The starting design is a 92-residue minibinder that lays its second and third helices against a ThiI AANH domain-containing protein from a Candidatus Lokiarchaeota archaeon. Every structure and outcome here is computed, and nothing has been measured.

Target: MTWIKFISLFSGGFDSPLAAALMIRRKFVPIFLTFLTSDDKMDSMRNKVITIIKRLKVLTNYPFKVYIIDYDDILNILVNNCERKLTCILCKRLMLRIARNIGSKENTNIIVTGDILGEQASQTLDNLYSYDEMAKDFIILRPLIGYDKNEVIGIIRELDLYEIISQSSAACTFNPQYPETHAKLKEVIASENQIDINKLVENAIKKAEIINL

Starting binder: GRRARRFRQALAKAIEKLLREEAEEEGVEEEELEEALRQLSRLIKKLEKEVKRAERRGDEESVEELEEKIKRILTGFLEDFFELFEASRLSR

On the binder's second helix, Leu43, Lys46 and Leu47 gather around the target's Leu117, with Arg42 and Arg57 forming salt bridges on either side. The third helix runs from the target's Leu125 and Tyr129 past Leu141 to Phe28. Binder residues named here lie between positions 32 and 91; all others are the target's. Each round mutates the parent sequence, the best design so far.

Round one puts histidine in place of Arg57 and tryptophan in place of Glu68, and predicted binding deteriorates sharply. Arg57 pairs with the target's Asp126 and hydrogen-bonds to His182, while Glu68 only grazes Tyr129. The variant has no reliable pose, so a lost salt bridge is only a possible explanation.

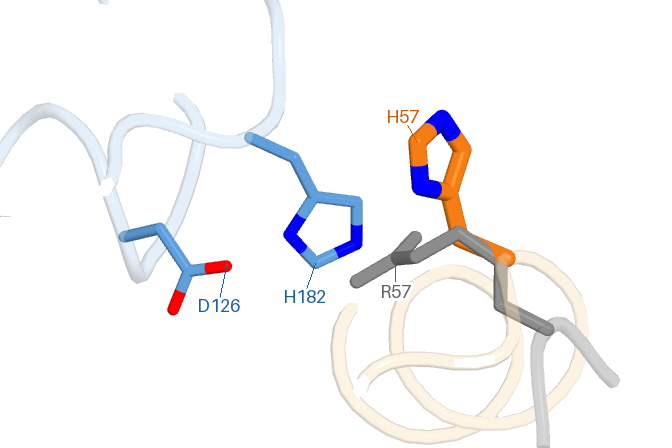
Histidine in place of Arg57 near Asp126 and His182, with the old side chain gray, the new one orange and target residues blue. The close-ups each come from a single predicted structure, whose polar contacts are dashed; only those that persist from model to model count as bonds in the text.

Round two has valine in place of Lys46 and leucine in place of Arg72, which the model suggests leaves affinity far lower. Lys46 reaches the target's Glu119 and Tyr147 backbone, and Arg72 pairs with Asp132. Hydrocarbon side chains cannot supply these polar bonds, which may be why no convincing complex emerges.

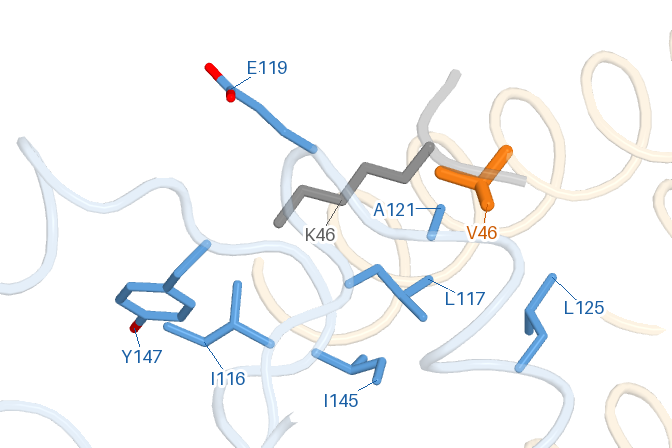
Valine in place of Lys46, near the target's Leu117, Glu119 and Tyr147.

With glutamine in place of Arg57 and arginine in place of Lys69, round three shows a large predicted loss in affinity. Lys69 lies across the target's Leu125 and Tyr129 and pairs with Asp126. Arginine keeps that charge, but glutamine removes the other one beside Asp126. The pose is too uncertain to separate their effects.

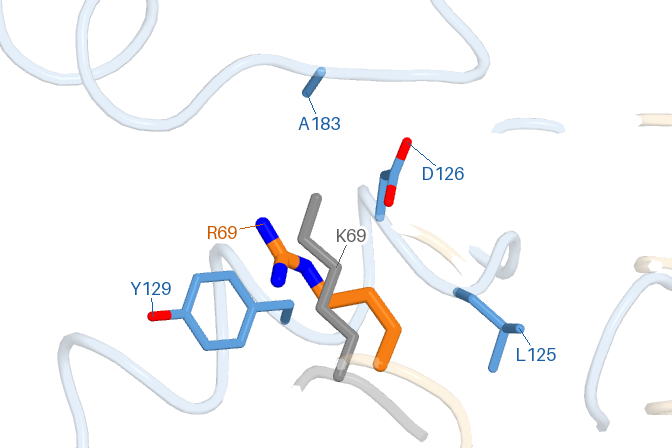
Arginine in place of Lys69, near the target's Leu125, Asp126 and Tyr129.

In round four, lysine in place of Glu68 and glutamate in place of Lys69 greatly weaken the modelled interaction. Again there is no dependable pose, but an acid at 69 would plausibly repel the target's Asp126. The starting design remains the parent sequence.

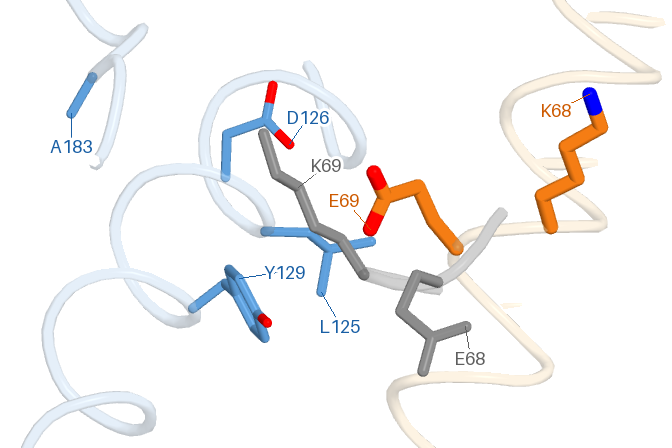
Lysine in place of Glu68 and glutamate in place of Lys69, near the target's Asp126 and Tyr129.

Round five brings lysine in place of Arg42 and asparagine in place of Ser91, and the predicted outcome is a gain. Lys42 preserves the salt bridges to the target's Asp148 and Glu151. Asn91 rests on Lys27 as serine does, but its amide adds a hydrogen bond to that residue's backbone. The binder's Leu43 and Lys46 also settle against Gly146. Either mutation could be responsible, and both enter the parent sequence.

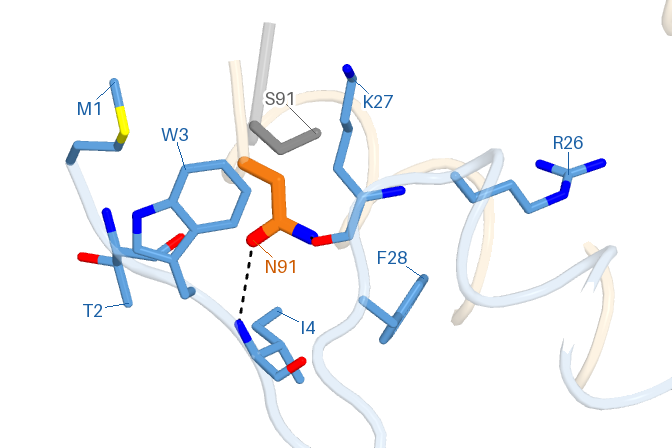
Asparagine in place of Ser91, near the target's Arg26, Lys27 and Phe28.

For round six, histidine in place of Arg72 and methionine in place of Ile73 have a favorable computed effect. In the current parent sequence, Arg72 merely leans on the target's Asp132; histidine hydrogen-bonds to it and touches Tyr129. Methionine keeps isoleucine's contacts with Leu125 and Leu128 and extends to Ile145, which the binder's Phe77 now meets too. A longer, flexible side chain may fill this hydrophobic patch better. Both mutations are kept.

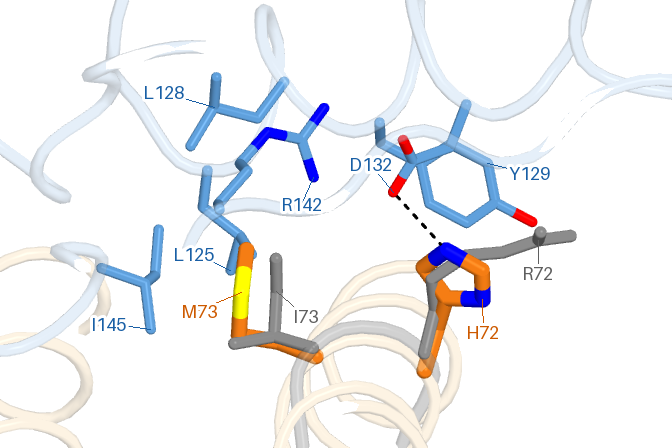
Histidine in place of Arg72 and methionine in place of Ile73, near the target's Leu128, Asp132 and Ile145.

Round seven places aspartate in place of Arg53 and isoleucine in place of Leu84, and predicted binding holds steady. Position 53 has no lasting target contact with either charge. Ile84 keeps the target's Met23 and Arg26 but lets go of Phe28, apparently at little cost. Neither mutation is kept.

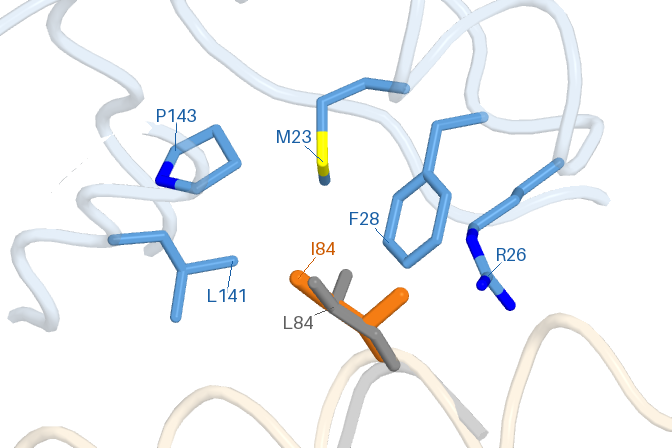
Isoleucine in place of Leu84, near the target's Met23, Arg26 and Phe28.

Round eight has glutamine in place of Gly76 and leucine in place of Asp80, and the model suggests higher affinity. Glycine has no side chain to offer, whereas glutamine hydrogen-bonds to the target's Asp132 and Arg142. Asp80 holds a charge against hydrophobic Leu141; leucine covers both Leu141 and Pro143. Each looks like a better chemical match, though their shares are unknown. Both join the parent sequence.

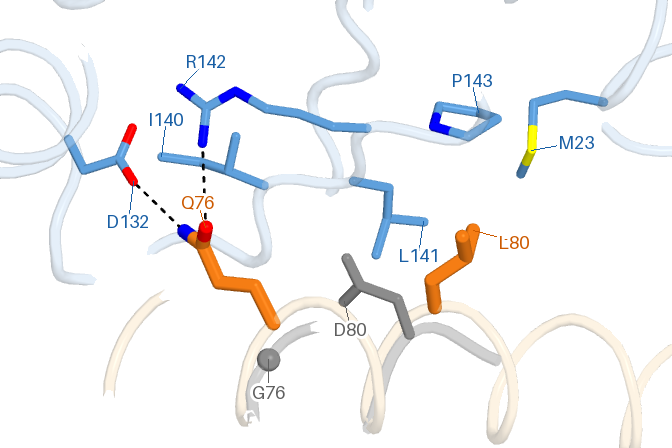
Glutamine in place of Gly76 and leucine in place of Asp80, near the target's Asp132, Leu141, Arg142 and Pro143.

After arginine in place of Lys42 and valine in place of Ala87, round nine shows a predicted loss in affinity. Arginine retains the salt bridge to the target's Glu151 but leaves Gly146, and the binder's Gln39 loses its hydrogen bond to Glu151. Valine adds Ile4 to alanine's contact with Phe28. The bulkier arginine may unsettle its neighbors, but it is not tested alone.

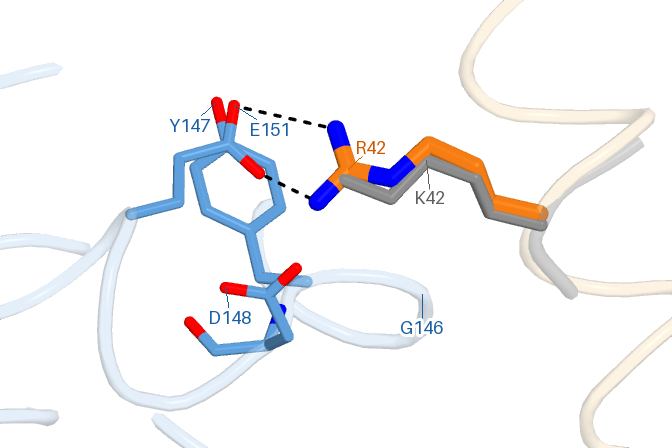
Arginine in place of Lys42, near the target's Gly146 and Glu151.

In round ten, with aspartate in place of Glu60 and isoleucine in place of Leu84, the modelled interaction keeps its strength. Position 60 goes from no steady contact to brushing the target's Lys184. Ile84 gives up Met23 and a backbone hydrogen bond to Arg26, but the binder's Leu80 takes up Met23, perhaps compensating. The parent sequence stands.

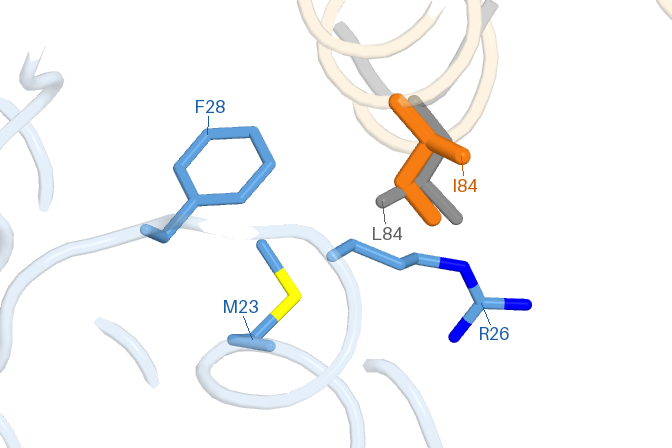
Isoleucine in place of Leu84, beside the target's Met23 and Arg26.

Round eleven, leucine in place of Glu83 and valine in place of Ala87, is predicted to be a wash. Glu83 only skims a hydrophobic surface, while leucine sits against the target's Phe28, as either residue at 87 does. Neither is kept. Valine's tolerance here hints that Arg42 is the problem in round nine.

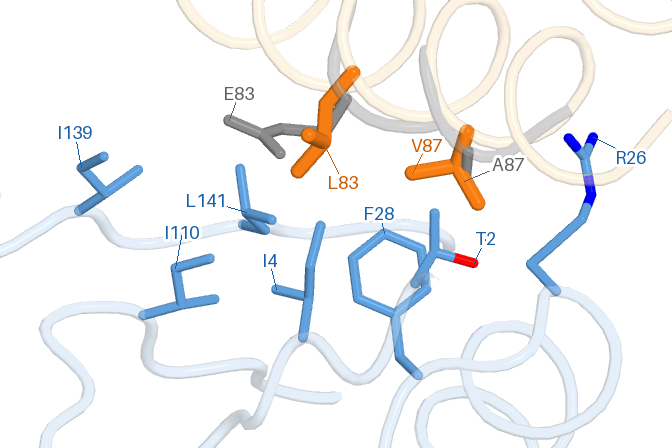
Leucine in place of Glu83 and valine in place of Ala87, near the target's Ile4 and Phe28.

For round twelve, glutamine in place of Glu32 and alanine in place of Glu83 have no clear computed effect. Gln32 forfeits a salt bridge to the target's Arg26, and Ala83 gains contact with Phe28. Both changes may be minor, or they may cancel. The parent sequence is unchanged.

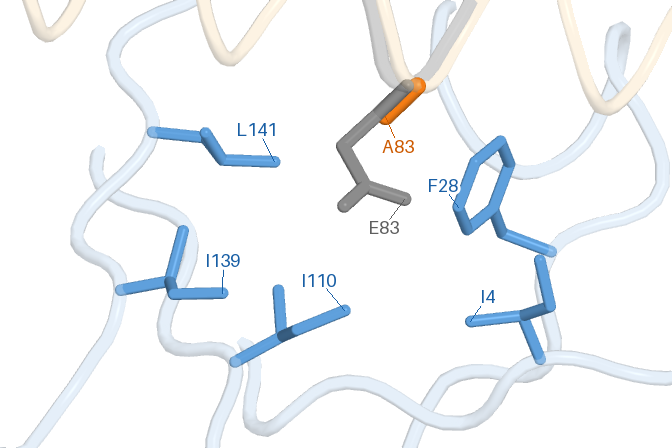
Alanine in place of Glu83, near the target's Phe28 and Leu141.

Round thirteen puts isoleucine in place of Gln39 and glutamate in place of Leu80, and predicted binding falls steeply. Ile39 touches the target's Gly146 and Tyr147 but cannot hydrogen-bond to Glu151 as glutamine does. Glu80 reaches the Arg142 backbone yet abandons Pro143, and the binder's Gln76 loses its bond to Asp132. Returning an acid to the Leu141 surface probably contributes, consistent with round eight. Both are dropped.

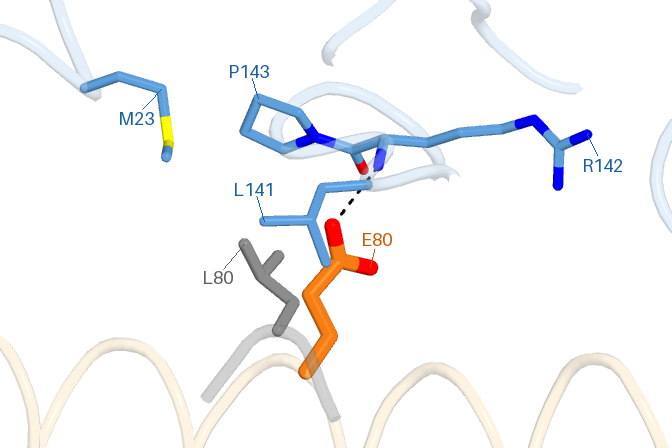
Glutamate in place of Leu80, near the target's Leu141, Arg142 and Pro143.

Round fourteen has phenylalanine in place of Lys46 and asparagine in place of Ile70, and the model suggests much lower affinity. Lys46 hydrogen-bonds to the target's backbone at Leu117 and Tyr147. Phenylalanine lies against Leu117 and Gly118 but makes neither bond, and the binder's Leu43 and Leu47 lose hydrophobic contacts. As with valine earlier, the missing amine is a likely cause, although Asn70, which only grazes Leu125, could disturb the binder's own packing. Neither is kept.

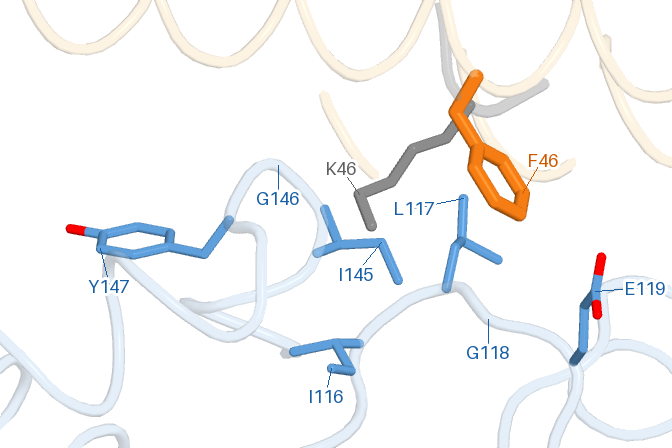
Phenylalanine in place of Lys46, near the target's Leu117, Gly118 and Tyr147.

With isoleucine in place of Leu84 and threonine in place of Ala87, round fifteen shows parity in predicted affinity. Ile84 again cedes the target's Met23 to the binder's Leu80, and threonine meets Phe28 as alanine does. This stretch seems tolerant, and the parent sequence stays.

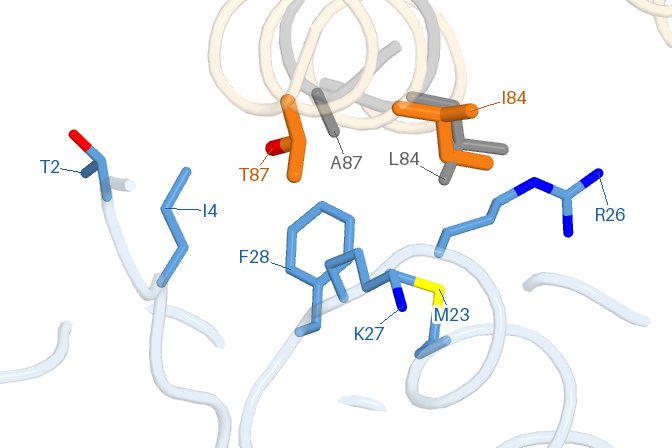
Isoleucine in place of Leu84 and threonine in place of Ala87, near the target's Arg26 and Phe28.

In round sixteen, tyrosine in place of Leu47 and glutamine in place of Glu79 cost the modelled interaction much of its strength. Leu47 spans the target's Leu117 and Leu125, whereas tyrosine keeps only Leu117, and the binder's Lys42, Lys46 and Glu50 each lose a contact. Position 79 stays peripheral, so crowding by the larger ring is the likelier explanation. Both are discarded.

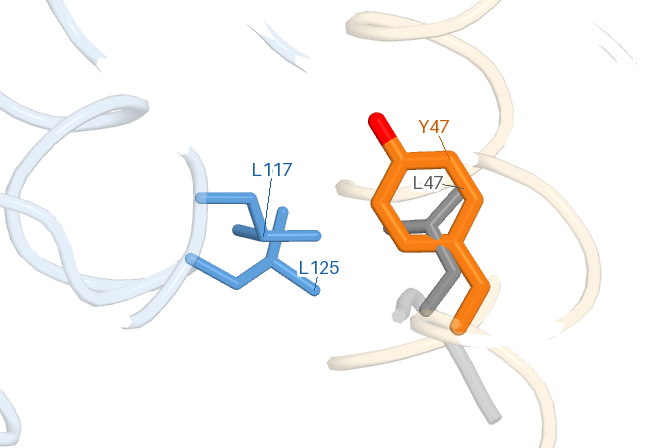
Tyrosine in place of Leu47, beside the target's Leu117 and Leu125.

The best design is therefore the one from round eight, carrying Lys42, His72, Met73, Gln76, Leu80 and Asn91. It has a confidently modelled interface and is predicted to bind far better than the start.

Final binder: GRRARRFRQALAKAIEKLLREEAEEEGVEEEELEEALRQLSKLIKKLEKEVKRAERRGDEESVEELEEKIKHMLTQFLELFFELFEASRLNR

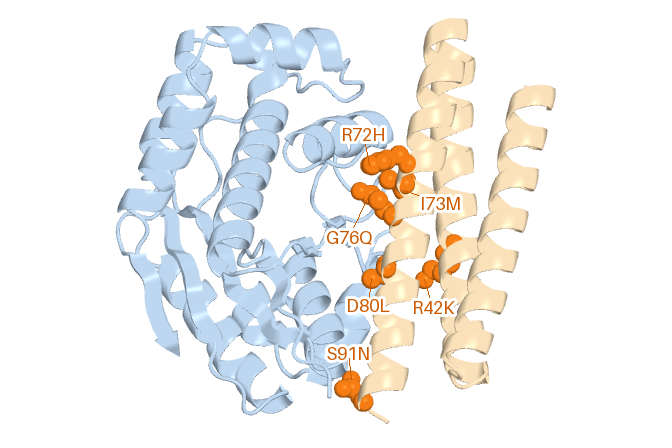
The final complex, with the target pale blue, the binder pale orange and side chains that differ from the start as orange spheres.

The predictions favor flexible or aliphatic hydrophobic side chains at the center: Leu43, Leu47 and Met73 on the patch formed by the target's Leu117, Leu125, Leu128 and Ile145, and Leu80 on Leu141 and Pro143. Around these they favor polar groups with specific partners: Gln39 and Lys42 at Glu151, Lys46 at the loop backbone, Arg57 at His182, Lys69 at Asp126, His72 and Gln76 at Asp132, and Asn91 near Arg26 and Lys27. Positions 53, 60, 83, 84 and 87 appear forgiving. Bearing in mind that every mutation is tested in a pair, the predictions argue against hydrophobic residues at 39 or 46, a large ring at 47, an acid at 69 or 80, and giving up the arginine at 57.